User: What is the target?

Model: It is a bacterial protein annotated as containing a trigger factor ribosome-binding domain, and the sequence may cover just one domain of it.

User: Here is the target sequence: MIDIEFKLNGRKVRPNDIANELERAMLKQVQDNIAEKLRGIRDPETGEAPKVTVKGRGLNDLSFEVSGSEALVAEVKRRLS

And here is the starting nanobody: QVQLQESGGGLVQPGGSLRLSCAASGSTDDYAEVGWYRQAPGKQREPVAISITHNIYYYAEPVKGRFTISRDNAQNKVYLQMNSLKPEDTAVYYCWLEDISDGESSWGQGTQVTVSS

Here is the predicted structure of the unmutated complex.
């Protein structure tokens, strides 16, 4: 199971806790897109699924941070770019 | 600093298709977010489709499955393929880009799409 976390303005948020309907829908689609693009991928060194942090100041400046082995990070970044 | 020019709008019958194009002057290879917004008369401008990366997208619920955003970085163009058009899609469509270097938004002048029998 892929671990996807959101940080907006440095603060952890969950899509379901966002009051604005447009922002919530956008983050949910981003979350689903990431999960689909990374389905089945595992860290070749640990066997663990990726952990991805989606961060930004708002919905229009999102970026992705990935933790894990160098090989996993490179593969995840390629799939999400 | 980035200038955007839309084209491809027009009059089309319900069920028809159009492809909107947006030409960007300046560099877009640093991968700012790009997208399309629309504004119908008397309504607020709303997002339609946003390309966050080449592989991560957002589509507004009313257009999901009918519209497809795509990029051509070699030509500095962004496209919106609009299929199965409905009268409710009638609006001025605006190309939008956020420059990654300074976070500034740029907007096109808009192109009219009218879906009418």
């Amino acid at each position: 199971m892929i671990d996807i976390e959101f940080k907006l303005n440095g603060r952890k948020v969950r899509p379901n806790d966002i009051a604005n309907e447009l922002e919530r829908a956008m983050l949910k689609q981003v979350q689903d897109n990431i999960a689909e693009k990374l389905r089945g991928i595992r860290d070749p060194e640990t066997g663990e699924a990726p952990k991805v942090t989606v961060k930004g100041r708002g919905l229009n400046d999102l970026s992705f941070e990935v933790s894990g082995s160098e090989a996993l990070v490179a593969e995840v970044k390629r799939r999400l770019s | 600093q980035v200038q955007l020019q839309e084209s491809g709008g027009g009059l089309v019958q319900p069920g028809g298709s159009l492809r909107l194009s947006c030409a960007a002057s300046g560099s877009t290879d640093d991968y700012a977010e790009v997208g399309w917004y629309r504004q119908a008369p008397g309504k607020q401008r709303e997002p339609v489709a946003i390309s966050i990366t080449h592989n991560i997208y957002y589509y507004a619920e009313p257009v999901k499955g009918r519209f497809t955003i795509s990029r051509d970085n070699a030509q500095n163009k962004v496209y919106l393929q609009m299929n199965s058009l409905k009268p409710e899609d009638t609006a001025v469509y605006y190309c939008w880009l956020e420059d990654i270097s300074d976070g500034e938004s740029s907007w096109g002048q808009g192109t009219q799409v009218t879906v009418s029998s």

Where is the site?

Model: It includes the target's helical stretch from L22 to K37, the strands and loop from R57 to F64, and R79 to S81. Numbering runs sequentially along each chain, without an antibody scheme. All structures and binding effects here are model predictions, not experimental findings. Mutations are always in the nanobody, and each variant is compared with the reference, the best design so far.

User: What does I52L do in CDR2?

Model: It is predicted to diminish binding. The original isoleucine rests against the target's F64, while the leucine variant cannot be placed reliably. The side chains are isomers, so shape may matter here. The starting design remains the reference.

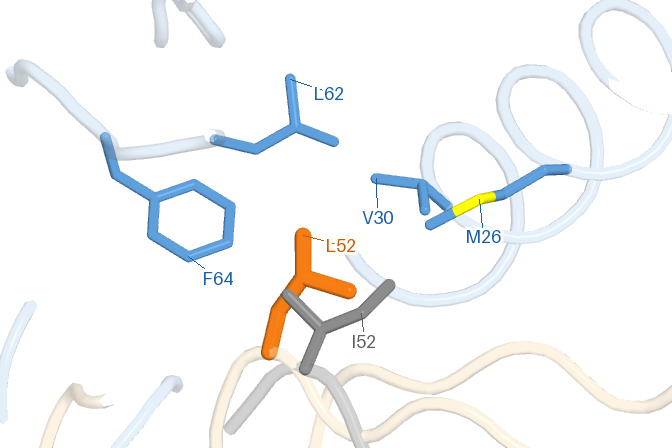
I52L near target M26, V30, L62 and F64, with the old side chain gray, the new one orange and target residues blue. The close-ups each come from a single predicted structure, whose polar contacts are dashed; the text follows the consensus of the predictions, so the two can differ.

User: And Y57E, in the same loop?

Model: Predicted affinity decreases, so it is dropped. The tyrosine's backbone hydrogen-bonds to the target's N33. Glutamate could in principle do the same, but the variant has no dependable pose, leaving the cause unclear.

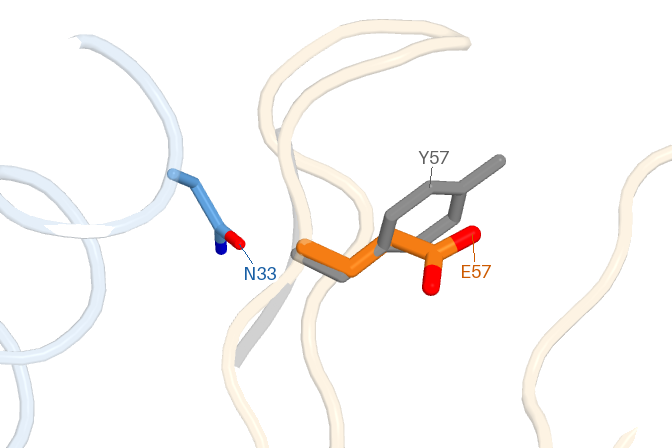
Y57E beside target N33.

User: What about I50W+I56E?

Model: This variant is expected to be a much weaker binder. In the reference, I50 meets the target's M26, and I56 lies against its N33, I34 and F64. The variant's placement is uncertain. Extra bulk at 50 or a charge among nonpolar groups at 56 could be responsible, but the pair cannot separate them.

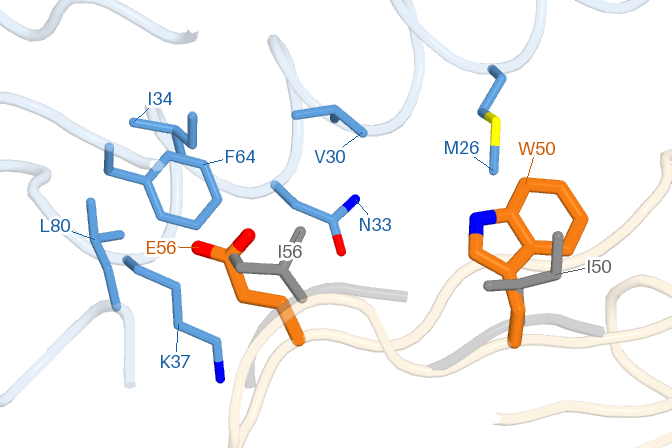
I50W+I56E laid onto the earlier design's pose, near target M26, N33, I34 and F64.

User: How does Y58P fare in CDR2?

Model: It is predicted to boost binding and becomes the reference. Tyrosine contacts the target's L22, M26 and Q29, whereas proline contacts M26, Q29 and V30. The nanobody's E46, P47 and E33 gain contacts with target L22, M26 and L62, respectively, although Y57 loses its backbone hydrogen bond. A compact, nonpolar ring probably lets the nanobody settle more snugly against the helix.

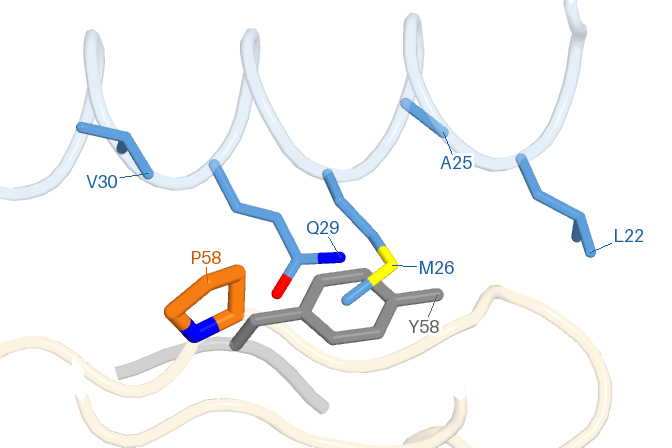
Y58P with target L22, M26, Q29 and V30.

User: What happens with I100K in CDR3?

Model: Predicted affinity increases, and the mutation is kept. Isoleucine has no consistent partner, while lysine hydrogen-bonds to the backbone of the target's L62. That bond, perhaps aided by the negative charge of target D61 nearby, seems to outweigh the contacts lost between nanobody E33 and target L62, and between nanobody P62 and target L22.

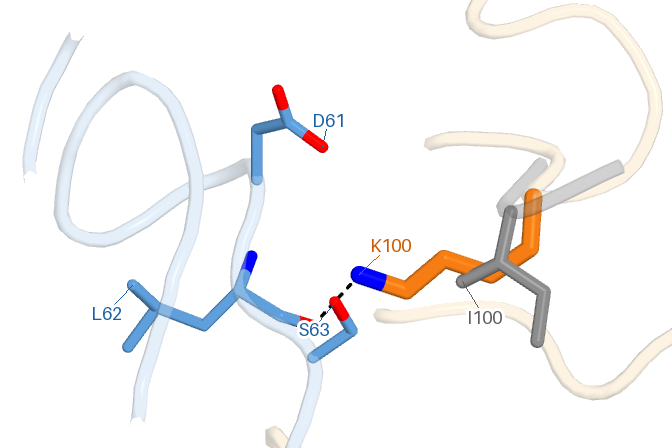
I100K with target D61, L62 and S63.

User: And I56R+Y59R?

Model: The pair is expected to hurt badly and is discarded. The nanobody's I56 sits among target V30, N33, F64 and L80, and the backbone of its Y59 bonds to target Q29. No trustworthy pose emerges with the arginines. A charge at the largely hydrophobic position 56 is a plausible cause, though neither mutation is isolated.

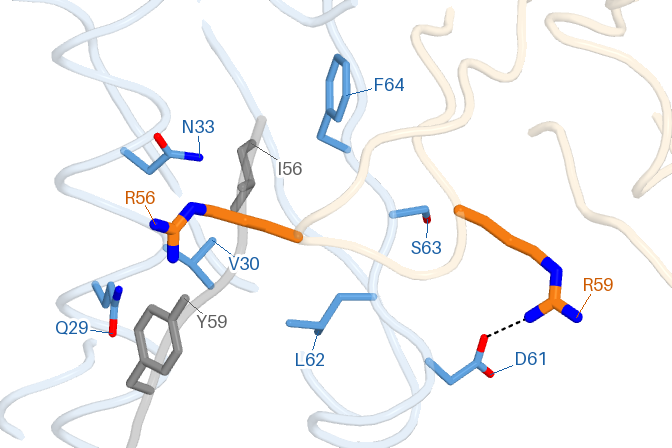
I56R+Y59R near target Q29, V30, N33 and F64.

User: What does P58W do?

Model: It is predicted to diminish binding sharply, so proline stays. Tryptophan keeps the target's M26 and Q29 but misses V30. The nanobody's E46 leaves target L22, and its I50 leaves target M26 and L59. Nanobody I56 regains target I34 and Y57 recovers its backbone bond, apparently without compensating. As with tyrosine, a large ring may hold the neighboring surfaces apart.

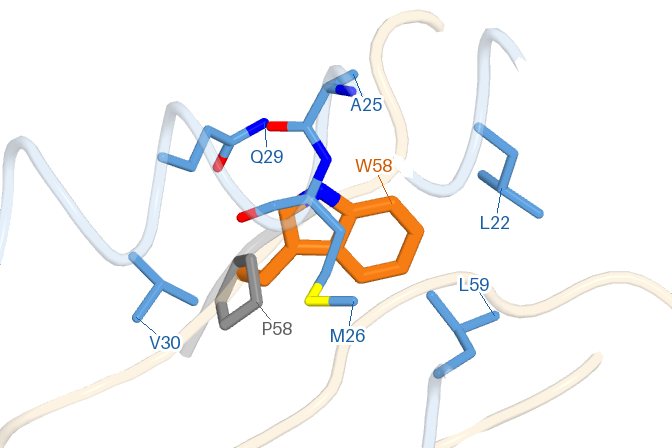
P58W with target L22, M26, Q29 and V30.

User: What about I52L on the current reference?

Model: Again it is expected to hurt. Leucine retains isoleucine's contacts with target L62 and F64 and adds V30, and the nanobody's P62 returns to target L22. However, nanobody N55 loses its hydrogen bond to the backbone of target S81. Moving the side chain's branch point may nudge the rest of CDR2, so isoleucine stays.

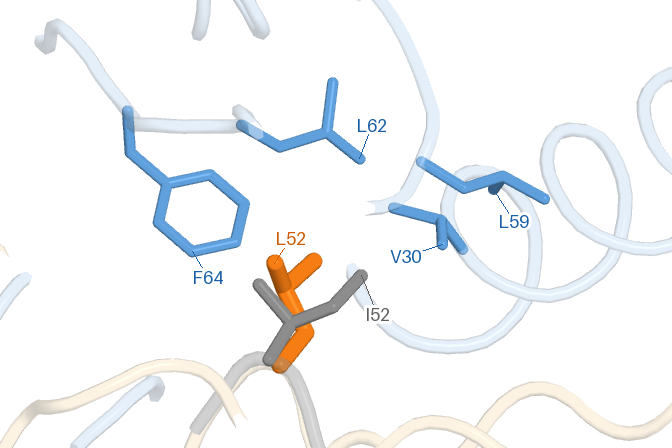
I52L with target V30, L62 and F64.

User: And I52L+N55G?

Model: Predicted affinity decreases greatly. Leucine meets the target's V30 and L62 but loses F64. Asparagine contacts target K37 and S81 and bonds to the backbone of R79 and S81, whereas glycine only grazes K37. The nanobody's T53 also lets go of target L80 and S81. Since I52L alone costs less on this reference, glycine probably adds to the damage by loosening the loop. Neither is kept.

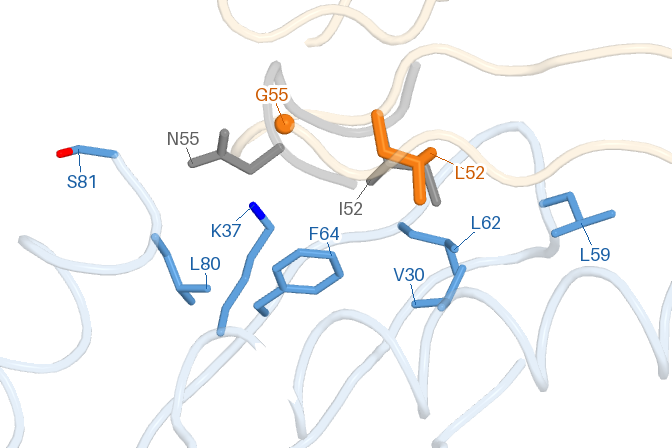
I52L+N55G with target V30, K37, L62, F64 and S81.

User: How does I52M compare?

Model: It is expected to be a weaker binder than the reference. Methionine keeps the target's L62 and reaches V30 and L59, but gives up F64. The nanobody's T53 loses target L80 and S81, while its H54 takes up F64 and L80, including the bond to the L80 backbone. The loop appears to shift, suggesting that hydrophobicity alone does not replace isoleucine's shape.

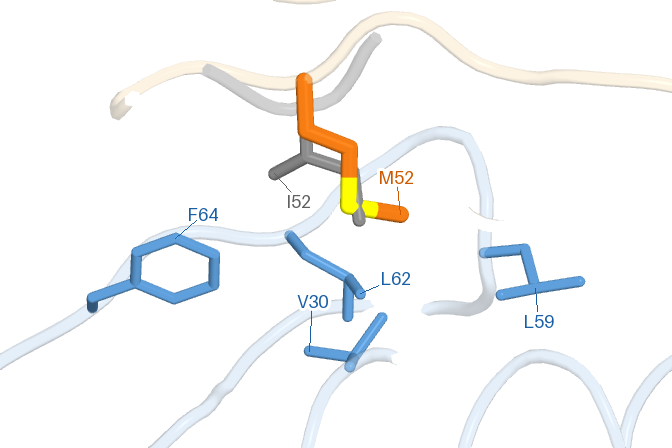
I52M with target V30, L59, L62 and F64.

User: What about Y57T?

Model: It is predicted to boost binding and joins the reference. By now the tyrosine only brushes the target's N33, and threonine makes similarly faint contact with Q29 and N33. The contacts do not explain the gain.

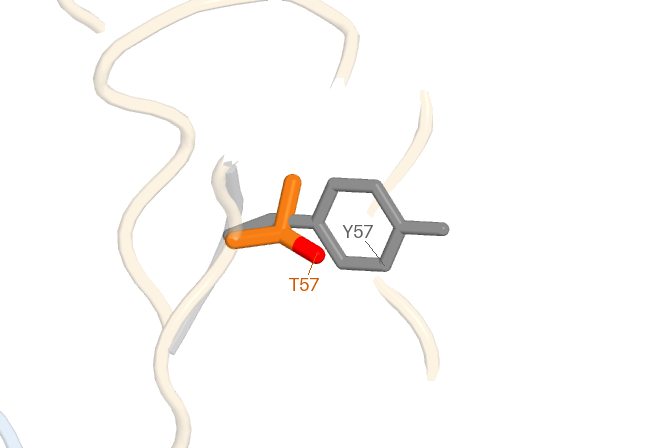
Y57T, with no target residue close enough to be drawn.

User: And T53S+Y59H?

Model: Together they are expected to hurt, and both are left out. Serine keeps threonine's bond to the backbone of target L80 and its contact with S81, but no longer nestles against F64 and L80. Histidine preserves the backbone bond to target Q29, and nanobody P47 gains target L22. Threonine's missing methyl group is a plausible cause, though Y59H may contribute.

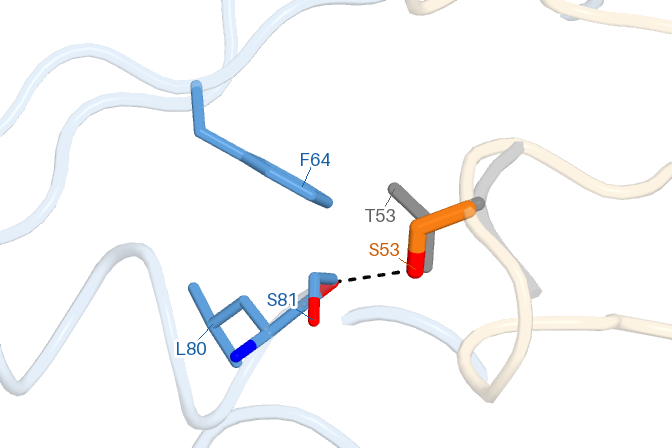
T53S with target F64, L80 and S81.

User: What does T57R do?

Model: Predicted affinity is essentially unchanged, so threonine stays. Both side chains only skim the target's Q29 and N33. This position seems to lie at the margin of the interface, where a long, positive side chain can be accommodated.

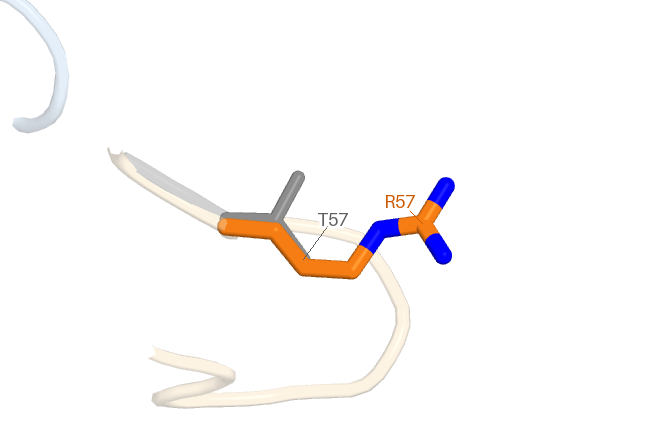
T57R, with no target residue near enough to be shown.

User: How about I52L+H54A?

Model: The pair is predicted to diminish binding and is not kept. Isoleucine here touches the target's V30, L62 and F64, but leucine holds only L62. Nanobody I56 trades target N33 and F64 for L80, while nanobody P47 gains target L22 and L59. At 54, histidine and alanine both scarcely reach target S81. I52L could account for the result, given its earlier showing, but H54A's own effect is unknown.

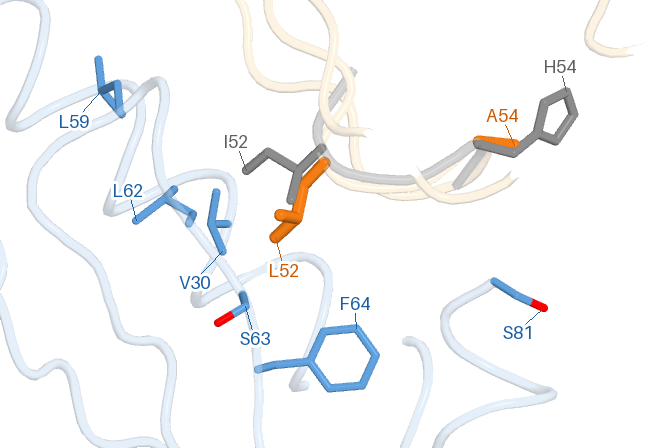
I52L+H54A with target V30, L62, F64 and S81.

User: What happens with N55A+E98Y?

Model: This variant is expected to be a stronger binder and becomes the reference. In CDR3, glutamate sits close to the target's D61, a like charge. Tyrosine removes that pairing, lies against D61 and hydrogen-bonds to both target R57 and D61. In CDR2, alanine gives up asparagine's side-chain bond and close contact with target S81, but keeps the backbone-to-backbone bond, stays against K37 and adds L80. Nanobody P47 and A60 also gain target L22. Relieving the repulsion is an appealing explanation, but the credit cannot be divided.

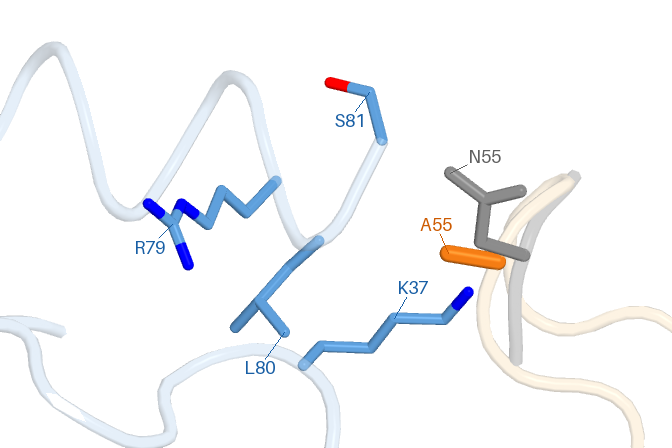
N55A with target K37, R79, L80 and S81.

User: And T53V?

Model: Predicted affinity decreases, so threonine is retained. Valine has a similar shape but no hydroxyl. It keeps the target's F64 while losing the L80 and S81 contacts and the bond to the L80 backbone. Nanobody A55 switches its backbone bond from target S81 to L80, and nanobody H54 and I56 pick up S81 and L80, respectively. The hydroxyl probably helps hold the loop in register.

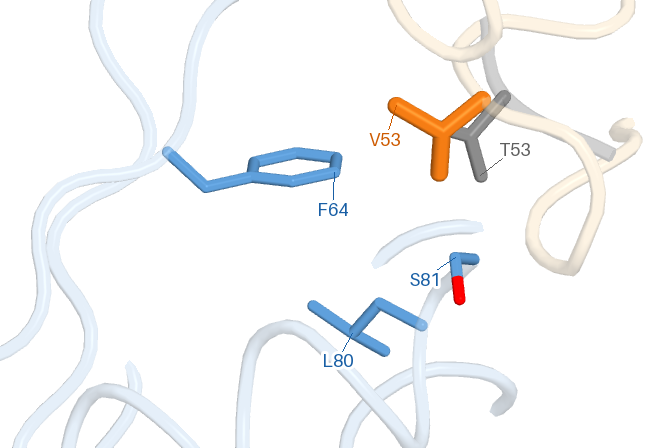
T53V with target F64, L80 and S81.

User: What about P58N?

Model: It is expected to hurt severely and is set aside. Asparagine stays against the target's Q29 and V30 and forms hydrogen bonds to N33 and the V30 backbone, but loses M26. Despite some new contacts elsewhere, nanobody I56 comes away from target V30 and F64, and K100 loses its bond to target L62. The added polar bonds seem a poor exchange for proline's nonpolar fit and rigidity.

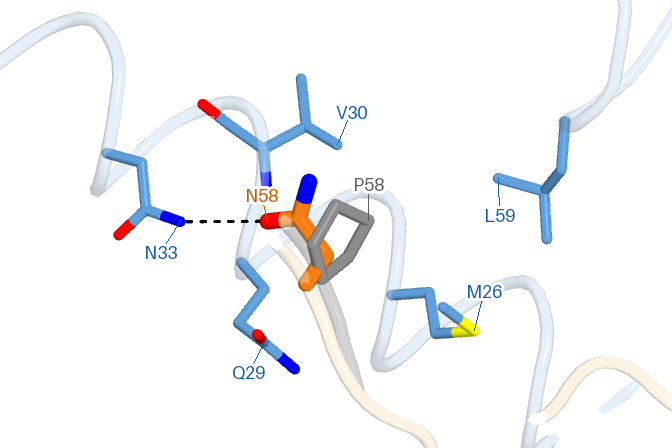
P58N with target M26, Q29, V30 and N33.

User: How does Y59N+K100Q fare?

Model: It is predicted to diminish binding greatly, and the reference stands. Asparagine keeps the backbone bond to target Q29, while glutamine keeps the bond to the L62 backbone and adds contact with target S63. Nanobody A55 loses its bond with target S81, and nanobody K64 leaves target Q29. Losing lysine's charge or tyrosine's ring may matter, but the contacts alone hardly explain so large a drop.

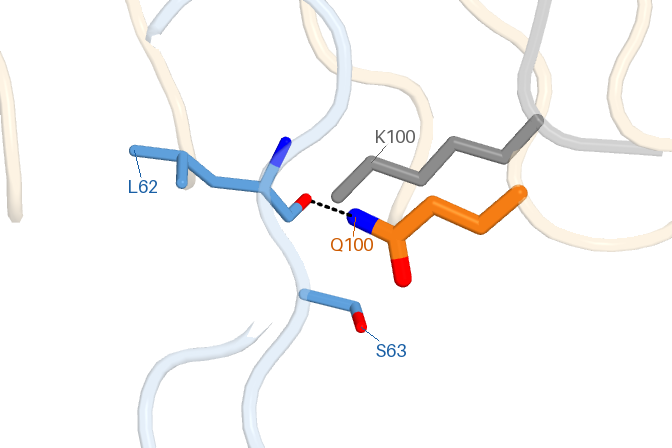
K100Q with target L62 and S63.

User: And I50P+I56L?

Model: This is expected to be a far weaker binder. Proline retains the target's M26 and L59. Leucine keeps target N33, I34 and F64 and exchanges V30 for L80, while nanobody I52 picks up V30. The clearest loss is in CDR1, where the nanobody's E33 gives up target N60 and its bonds to the backbone of D61 and L62. Proline may distort the strand next to E33, though either mutation could be responsible.

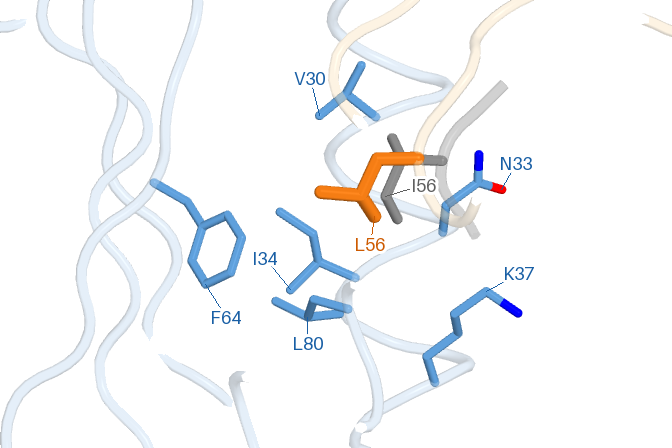
I56L with target V30, N33, I34, F64 and L80.

User: Which design is best overall?

Model: It carries N55A+Y57T+Y58P+E98Y+I100K. It is expected to be a much stronger binder than the starting nanobody, and its interface is modelled with confidence.

Its sequence is: QVQLQESGGGLVQPGGSLRLSCAASGSTDDYAEVGWYRQAPGKQREPVAISITHAITPYAEPVKGRFTISRDNAQNKVYLQMNSLKPEDTAVYYCWLYDKSDGESSWGQGTQVTVSS

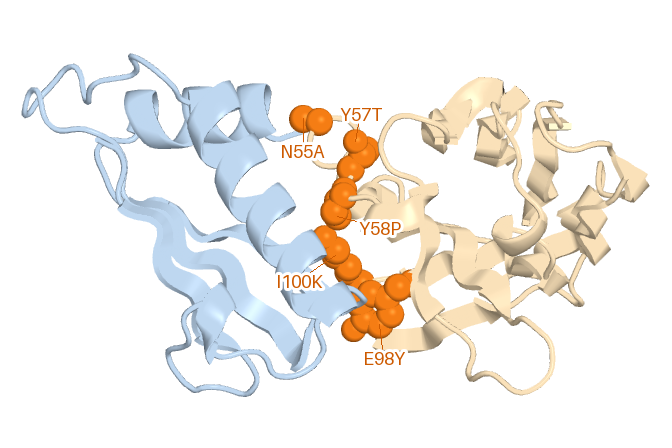
The whole final complex, with the target pale blue, the nanobody pale orange and side chains that differ from the start as orange spheres.

User: What does this target want from a binder?

Model: The predictions favor closely fitted nonpolar side chains in CDR2, covering the target's M26, V30, I34, L59, L62 and F64. Nanobody position 58 does best with proline, and 52 with isoleucine. The isoleucines at 50 and 56 also sit on this patch, though they are only ever replaced in paired mutations. Framework residues E46, P47 and A60 extend the cover to target L22.

Around that core, the predictions favor hydrogen bonds to the target's backbone: from nanobody T53 to L80, from the main chain of nanobody A55 to S81, from nanobody E33 to D61 and L62, and from nanobody K100 to L62. Beside the target's D61 and R57, the best design has a neutral, hydrogen-bonding tyrosine at 98, introduced along with the alanine at 55. Position 57 accepts threonine or arginine.

They disfavor large aromatics or asparagine at 58, leucine or methionine at 52, losing the hydroxyl at 53, and glutamate at 57. With less certainty, they also argue against charges at 56, glycine at 55 and an acidic side chain next to target D61. A new contact appears to be worth little if it pulls the neighboring ones out of place.